# Learning a Binding Surface One Swap at a Time

The surface at issue is a patch of loop, strand and helix, with two exposed phenylalanines surrounded by polar and charged neighbours. It belongs to ribosome-binding factor A from a Deltaproteobacteria bacterium, a protein that in bacteria helps the small ribosomal subunit mature. The binder is an antibody Fv, whose heavy and light variable domains (VH and VL) cover the patch together.

Everything here, structures and outcomes alike, is computed rather than measured: plausible predictions that no experiment has checked.

Target sequence: MSKLRAKRVSDLIKEETARIIQKNIKDPRVGFTTVTGAEVSSDLRYAKIFYTVFGDESVREGTREGLKSAKPYIRRELAKIMSTKVVPHLTFVYDISIERGQRLEDLINRTTTDEND

Starting design, VH then VL: VH: EVQLQESGPGLVKPSETLSLTCTVSGFSYTNNLDSWVRQPPGKGLEWLGVMLAGGNTFYNSVFKSRLTISKDNSKNQVSLKLSSVTAADTAVYYCARWYNSDNPKIYWGQGTLVTVSS VL: DIVLTQSPDSLAVSLGERATINCRASESLDDASYNGLHWFQQKPGQPPKLLIYRASKRASGIPDRFSGSGSRTDFTLTISSLQAEDVAVYYCHQLYGRTMTFGGGTKVEIK

Computed backbone of the complex, before any changes:
């Protein structure tokens, strides 16, 4: 599979999964979730969907469980809009890079506020 | 210190669109949650919707068909549009930023009254 | 969506006495994804102020006469010894799933 086709499929999965979570998922364990990216295997059989969620550790754990439970549903919804012969099996992966960046912003904001005051 | 300020027209005609902007100042925009909440005179608080830092929005199902929340990161603004308004939409409108830290911090604007009247 | 039902709508309590406010959720709030029920205080002409988060934890600067308890569908805010400055409207609030919901509010007055 070409690098450009893999990117197009990954972008489609990212965008459509975000829409499905926003509009179709009813499981209350899934919190305010942002889909930050997706990667698809070269054979299109597997996809990783990266996400963050607003909340504490209990919200993150609940969202992880809710997304895991919703995988068959989300995969079925993706199948309706994908033009490929194979619809990938999904794995949701928490995106620690967003959490890391937010931690740094908190430190910067606290230091800047103290100095400016 | 984080400050939020709602702005927009105080008077809107029935059937038109209510449009408000929340401007955030005091530190750089981060991965926070911004929400819109309203309070009709003499009544309780009503959640309208949220805007996540990544651009995703989630709406109260009661208002979902009429409500749009958008943001402009270059201006540190989050905007609210509520279409097809009636007198029932007369309320004080608040924006609030939820900051996820060890202890929750919530910064509220002072609120702005919007009156829907002929 | 979750509905939060507060009771009573209003409450008159003598200074120094206990005030008790109830909040009932239409669905259980203590699953693994539970983000907790919050309590807000709102005085006239002001935005809401956070009192209690995650059902029972006091926010910074909140006096210890305020306490929260409860789980699943039934939650309580208690003011153990009402002070004059506690006259306000109190709201329960939840962040659960992809919703934020407020209760209808409880007005607390001095008897």
């Amino acid at each position: 599979m070409s690098k450009l086709r893999a990117k197009r499929v990954s972008d489609l999965i990212k965008e459509e999964t975000a829409r499905i979570i926003q509009k179709n998922i009813k499981d209350p364990r899934v919190g305010f979730t942002t889909v930050t990216g997706a990667e698809v295997s070269s054979d299109l059989r597997y996809a990783k969907i990266f996400y963050t969620v607003f909340g504490d550790e209990s919200v993150r754990e609940g969202t992880r469980e809710g997304l895991k439970s919703a995988k068959p549903y989300i995969r079925r919804e993706l199948a309706k809009i994908m033009s490929t012969k194979v619809v990938p099996h999904l794995t949701f992966v928490y995106d620690i890079s967003i959490e890391r960046g937010q931690r740094l912003e908190d430190l910067i904001n606290r230091t800047t506020t103290d100095e400016n005051d | 210190e984080v400050q939020l300020q709602e702005s927009g027209p105080g008077l809107v005609k029935p059937s038109e669109t209510l449009s408000l902007t929340c401007t955030v100042s005091g530190f750089s925009y981060t991965n926070n949650l911004d929400s819109w909440v309203r309070q009709p005179p003499g009544k309780g608080l009503e959640w309208l919707g949220v805007m996540l830092a990544g651009g995703n929005t989630f709406y109260n199902s009661v208002f979902k068909s009429r409500l749009t929340i958008s943001k402009d990161n270059s201006k540190n603004q989050v905007s609210l549009k509520l279409s097809s308004v009636t007198a029932a939409d007369t309320a004080v409108y608040y924006c609030a930023r939820w900051y996820n830290s060890d202890n929750p911090k919530i910064y509220w604007g002072q609120g702005t009254l919007v009156t829907v009247s002929s | 969506d979750i509905v939060l039902t507060q009771s009573p709508d209003s409450l008159a309590v003598s200074l120094g006495e206990r005030a008790t406010i109830n909040c009932r959720a239409s669905e259980s709030l203590d699953d693994a994804s539970y983000n907790g029920l919050h309590w807000f205080q709102q005085k006239p002409g002001q935005p809401p102020k956070l009192l209690i988060y995650r059902a029972s934890k006091r926010a910074s600067g909140i006096p210890d006469r305020f306490s929260g308890s409860g789980s699943r569908t039934d939650f309580t805010l208690t003011i153990s010894s009402l002070q004059a400055e506690d006259v306000a409207v109190y709201y329960c609030h939840q962040l659960y799933g992809r919703t934020m919901t407020f209760g209808g509010g409880t007005k607390v007055e001095i008897k």

Residues are numbered sequentially along each chain. In the starting model, target F32 sits among VH L33, V50, L52 and F58 and VL L95, R98 and M100. Target F54 meets VH L33, W98 and N100. VH CDR-H1 reaches the target helix carrying Q102, E105 and N109, while VL CDR-L3 follows the loop from I25 to F32.

Each step tries one or two swaps on the working design, meaning the best version so far.

## VH L33A

Q: L33 sits in CDR-H1. What happens when this leucine is cut back to alanine?

A: The swap is predicted to weaken binding, so the working design stays as it was. L33 touches both target F32 and F54; A33 keeps only F54. VH D102 picks up a salt bridge with target R60 and a hydrogen bond to the backbone of E57, but these don't make up the difference. The likely reason is lost hydrophobic contact, since alanine is much smaller.

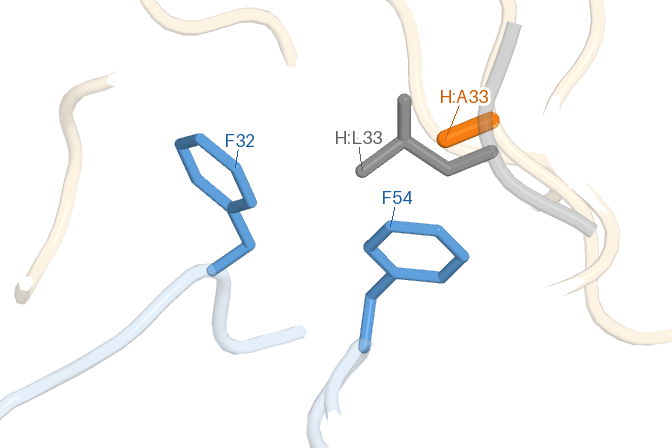
VH L33A beside target F32 and F54, with the old side chain in gray, the new one in orange and the target's residues in blue. Throughout, dashed lines are the polar contacts of just the one model drawn; some don't hold up in repeat predictions, and the text doesn't count them.

## VL N35K

Q: N35 is in CDR-L1. How does a long, positively charged lysine fare there?

A: Computed binding is about level, and the swap is not carried forward. N35 rests against target V59, whereas K35 has only a faint contact with S58. Elsewhere, VH N31 gains contact with target I98. Perhaps the small loss and small gain offset each other; the contacts don't settle it.

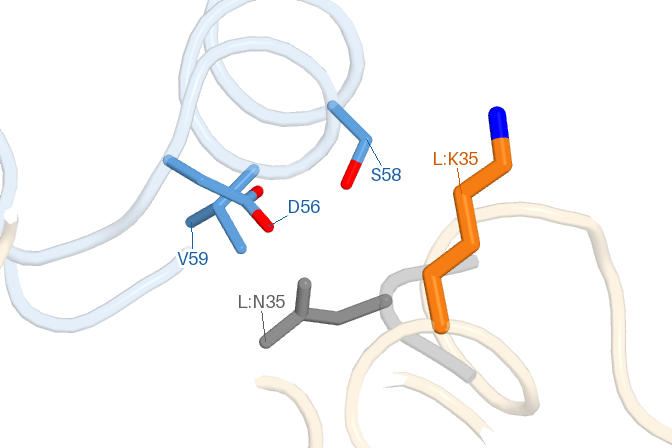
VL N35K near target D56, S58 and V59.

## VH F27W + F58V

Q: This step pairs a larger aromatic in CDR-H1 with a smaller aliphatic side chain in CDR-H2. Does the combination hold up?

A: It ranks far worse, and the working design is unchanged. Before the swaps, F27 lies against target N109, and F58 against Q22 and F32. With both in place, the model no longer settles on a reliable binding arrangement, so there are no new contacts to interpret. Valine offers less surface than phenylalanine to target F32, which may contribute, but the pair can't be separated here.

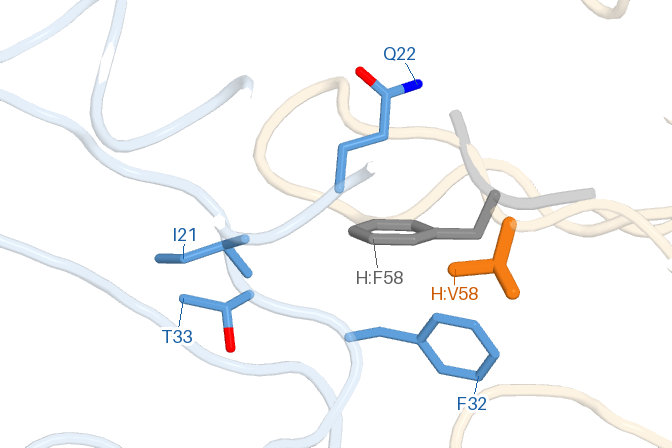
VH F58V, laid onto the earlier design's pose, near target I21, Q22, F32 and T33.

## VH N31Y

Q: What if N31, in CDR-H1, becomes the much bulkier tyrosine?

A: The calculation strongly disfavors it, and the working design stays put. The backbone of N31 hydrogen-bonds to target Q102; with Y31, no dependable placement of the binder emerges. One inference is that tyrosine is too large for this spot, even though the original bond doesn't use the side chain.

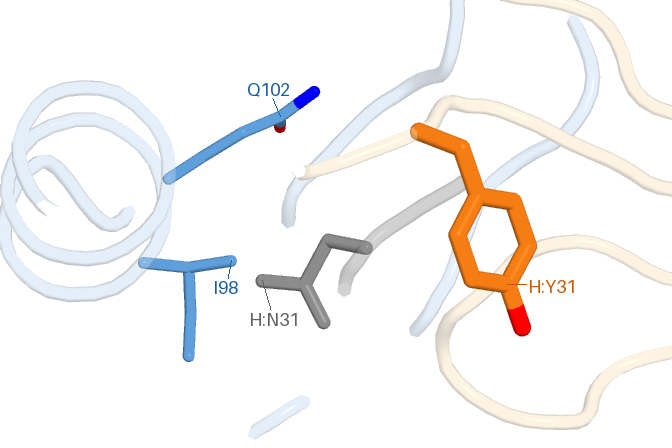
VH N31Y, laid onto the earlier design's pose, near target I98 and Q102.

## VH L33F + VL L95P

Q: Position 33 of VH returns, this time with a larger aromatic, alongside a proline in CDR-L3. Can the two work together?

A: Predicted binding drops sharply, and neither swap is kept. VH L33 touches target F32 and F54, and VL L95 touches F32. In the variant, the model is unsure how the partners fit together. Proline is unusually rigid and could disturb the CDR-L3 loop, but nothing here shows which swap does the damage.

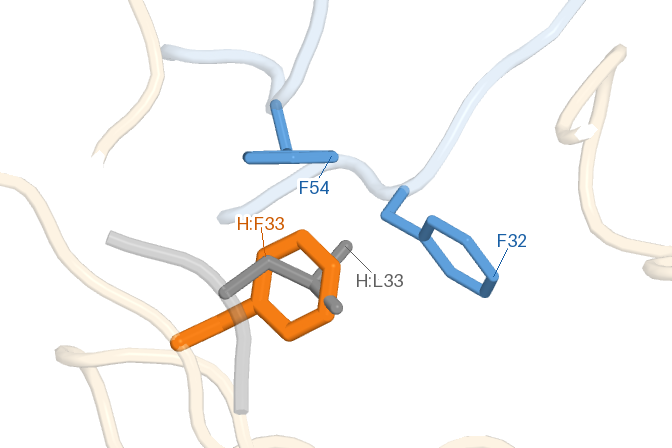
VH L33F near target F32 and F54.

## VH F27Y

Q: F27 in CDR-H1 is swapped on its own here, for tyrosine. Does the added hydroxyl matter?

A: Hardly: the calculation sees no real difference, and F27 stays. Either residue packs against target N109. That fits a simple reading, in which the aromatic ring makes the contact and the hydroxyl adds nothing visible.

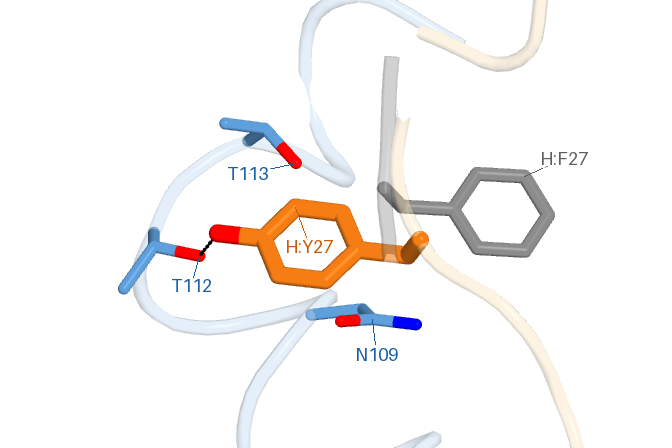
VH F27Y near target N109, T112 and T113.

## VH G54L

Q: G54 is in CDR-H2 and has no side chain. What does leucine do in its place?

A: This swap is predicted to strengthen binding, and L54 joins the working design. Glycine makes only a marginal contact with target T34, while leucine packs against it properly. The gain plausibly comes from the extra hydrophobic surface.

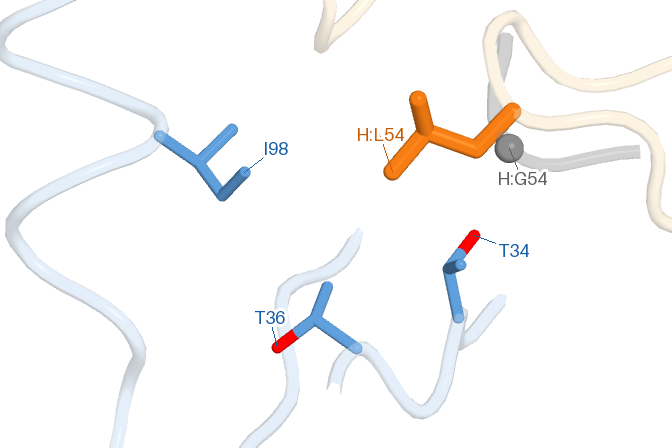
VH G54L near target T34, T36 and I98.

## VH L52N

Q: L52 is also in CDR-H2. Can polar asparagine replace it?

A: Computed binding falls steeply, so L52 remains. The leucine packs against target F32; with N52, the predicted complex loses its definition. Asparagine is probably too polar to be a good partner for that phenylalanine.

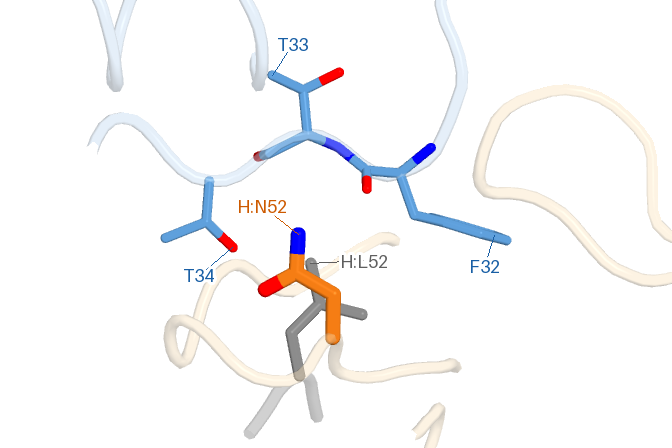
VH L52N, laid onto the earlier design's pose, near target F32, T33 and T34.

## VL R98Y

Q: In CDR-L3, R98 gives up its charge for an aromatic ring. Is that a fair trade?

A: Not by this calculation, which ranks the variant far worse; the arginine stays. R98's side chain hydrogen-bonds to the backbone of target I25, D27 and V30, and also packs on G31 and F32. Y98 yields no trustworthy pose. A likely reason is that tyrosine, with a single hydroxyl, can't replace so many hydrogen bonds.

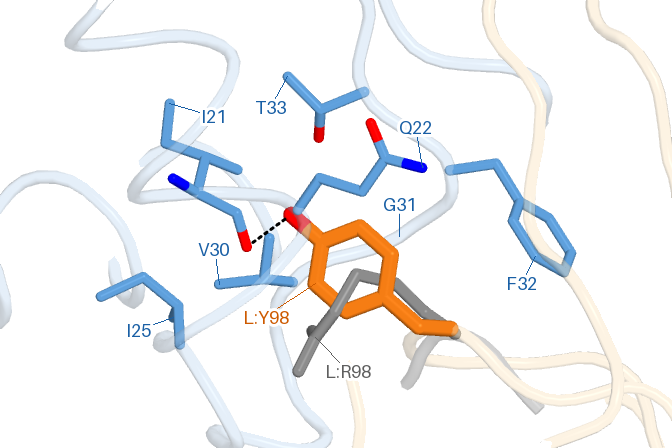
VL R98Y near target I21, Q22, I25, V30, G31, F32 and T33.

## VH N100H

Q: N100 sits in CDR-H3. What does a histidine ring do there?

A: It ranks worse, and N100 is retained. The asparagine packs on target F54 and G55, and its side chain hydrogen-bonds to the G55 backbone. H100 instead hydrogen-bonds to target D106. The new bond apparently doesn't repay the lost contacts.

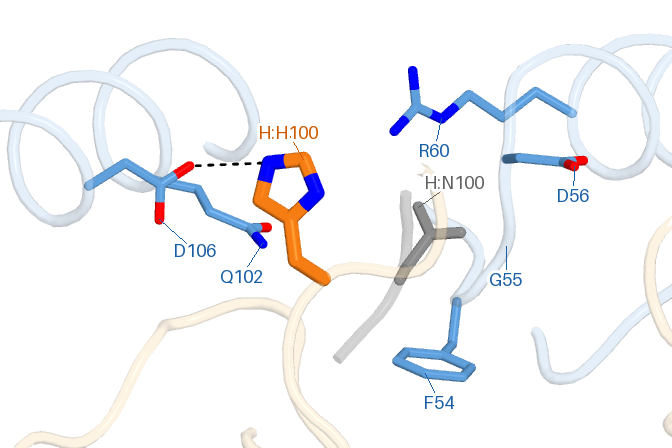
VH N100H near target F54, G55, D56, R60, Q102 and D106.

## VH N100S

Q: The same position now receives serine, which is small and polar. Does it behave differently from histidine?

A: Yes, predicted binding is essentially unchanged, though the working design keeps N100. S100 still packs on target F54 and hydrogen-bonds to the G55 backbone, which may be why it is tolerated. Contacts also shift in CDR-H1: Y29 loses D106 and N31 loses its backbone bond to Q102, while F27 gains R103 and S28 gains L104.

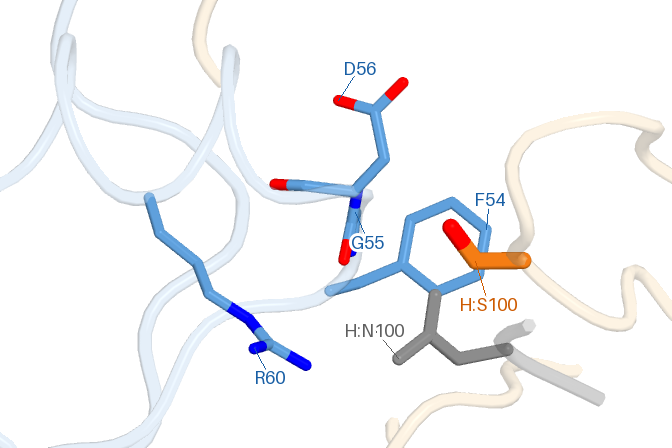
VH N100S near target F54, G55, D56 and R60.

## VH Y29E + T57F

Q: One swap brings a negative charge into CDR-H1, the other an aromatic ring into CDR-H2. What is the joint effect?

A: The pair is predicted to weaken binding, and both original residues stay. Y29 packs on target Q102, E105 and D106 and hydrogen-bonds to D106; E29 only grazes Q102 and E105. T57 bonds to target Q22 through both backbone and side chain, and F57 keeps just the backbone bond. Putting glutamate beside acidic E105 and D106 looks unfavorable, but the two effects can't be divided.

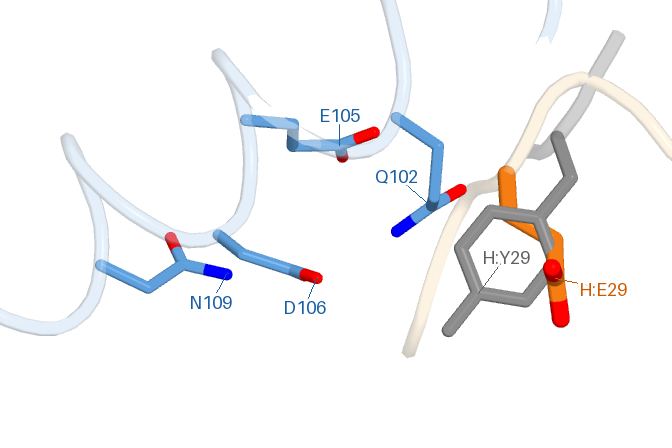
VH Y29E near target Q102, E105, D106 and N109.

## VH D102N

Q: D102 in CDR-H3 lies close to target D56, another negative charge. Does neutral asparagine help?

A: No, the variant ranks worse, and D102 stays. N102 has only a slight contact with D56, and VH T30 even gains a backbone hydrogen bond to target Q102. Easing a like-charge clash ought to help, so the contacts leave this result unexplained.

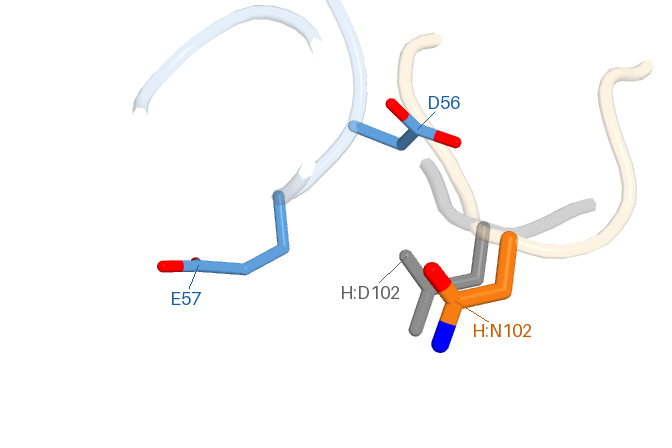
VH D102N near target D56 and E57.

## VH F58Y + W98Y

Q: Two aromatics, one in CDR-H2 and one in CDR-H3, both become tyrosine. How does the pair do?

A: It is favored by the calculation, and both swaps enter the working design. Y58 keeps F58's contacts with target Q22 and F32, and adds T33, including a side-chain hydrogen bond to its backbone. Y98 still packs on F54, as W98 does. VH T30 also gains packing and a backbone hydrogen bond at target E105. The added hydroxyl at position 58 may help, though the swaps are not tested apart.

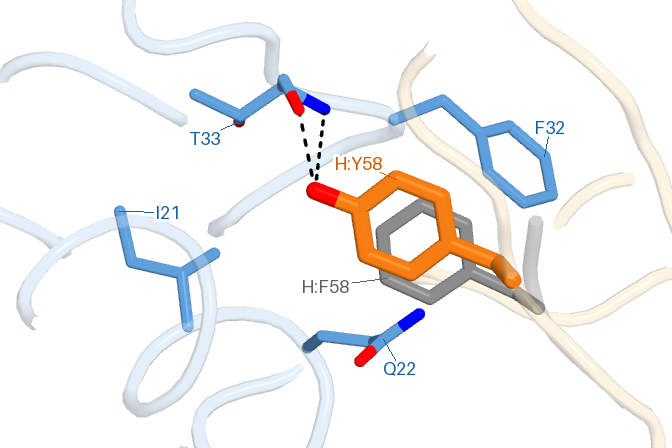
VH F58Y near target I21, Q22, F32 and T33.

## VL D31Y

Q: D31 in CDR-L1 has no steady partner on the target. Can tyrosine find one?

A: Computed binding goes up, and Y31 is carried forward. The new side chain packs on target R29 and G62. Meanwhile, VH N56 gains side-chain hydrogen bonds to T34 and to the backbone of T33. A broad aromatic probably makes better use of this spot than a short, charged aspartate.

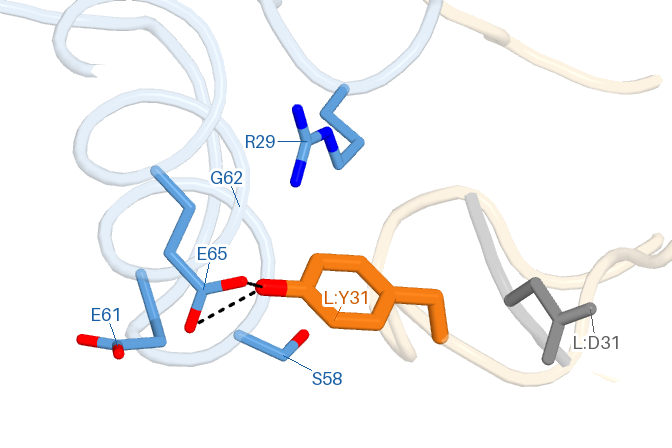
VL D31Y, with the old binder laid onto the new pose, near target R29, S58, E61, G62 and E65.

## The final design

The best design carries VH G54L, F58Y and W98Y plus VL D31Y. It ranks far better than the start, and its interface is modelled with confidence.

Final design, VH then VL: VH: EVQLQESGPGLVKPSETLSLTCTVSGFSYTNNLDSWVRQPPGKGLEWLGVMLALGNTYYNSVFKSRLTISKDNSKNQVSLKLSSVTAADTAVYYCARYYNSDNPKIYWGQGTLVTVSS VL: DIVLTQSPDSLAVSLGERATINCRASESLDYASYNGLHWFQQKPGQPPKLLIYRASKRASGIPDRFSGSGSRTDFTLTISSLQAEDVAVYYCHQLYGRTMTFGGGTKVEIK

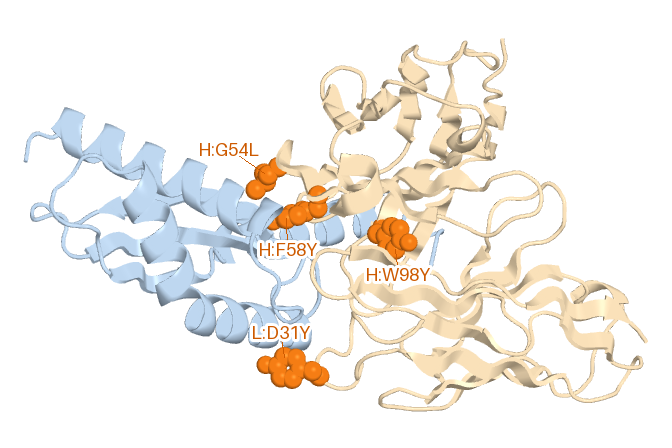
The whole final complex, with the target in pale blue, the binder in pale orange and the changed side chains as orange spheres.

## What this target wants from a binder

The predictions favor a hydrophobic grip on target F32 and F54. At VH 33, leucine is preferred to alanine; phenylalanine fails only in company with VL L95P, so its own effect is unknown. VH L52 should stay hydrophobic. VH V50 and VL M100 also touch F32, but are untested.

Around that core, exact polar contacts seem to count. VL 98 favors arginine, which reaches several backbone positions in the target loop. VH 100 favors a small polar residue that can bond to the G55 backbone: asparagine or serine, not histidine.

At the edges, added surface can pay. Leucine at VH 54 meets target T34, and tyrosine at VL 31 meets R29 and G62. Tyrosine at VH 58 looks promising beside T33, with the caveat that it was tested together with W98Y.

Facing the target's 102–109 helix, VH 27 accepts phenylalanine or tyrosine, and VH 31 disfavors tyrosine. Negative charge at VH 29 is best avoided near E105 and D106, though that evidence comes from a paired step. VH D102 is worth keeping, even without a clear reason.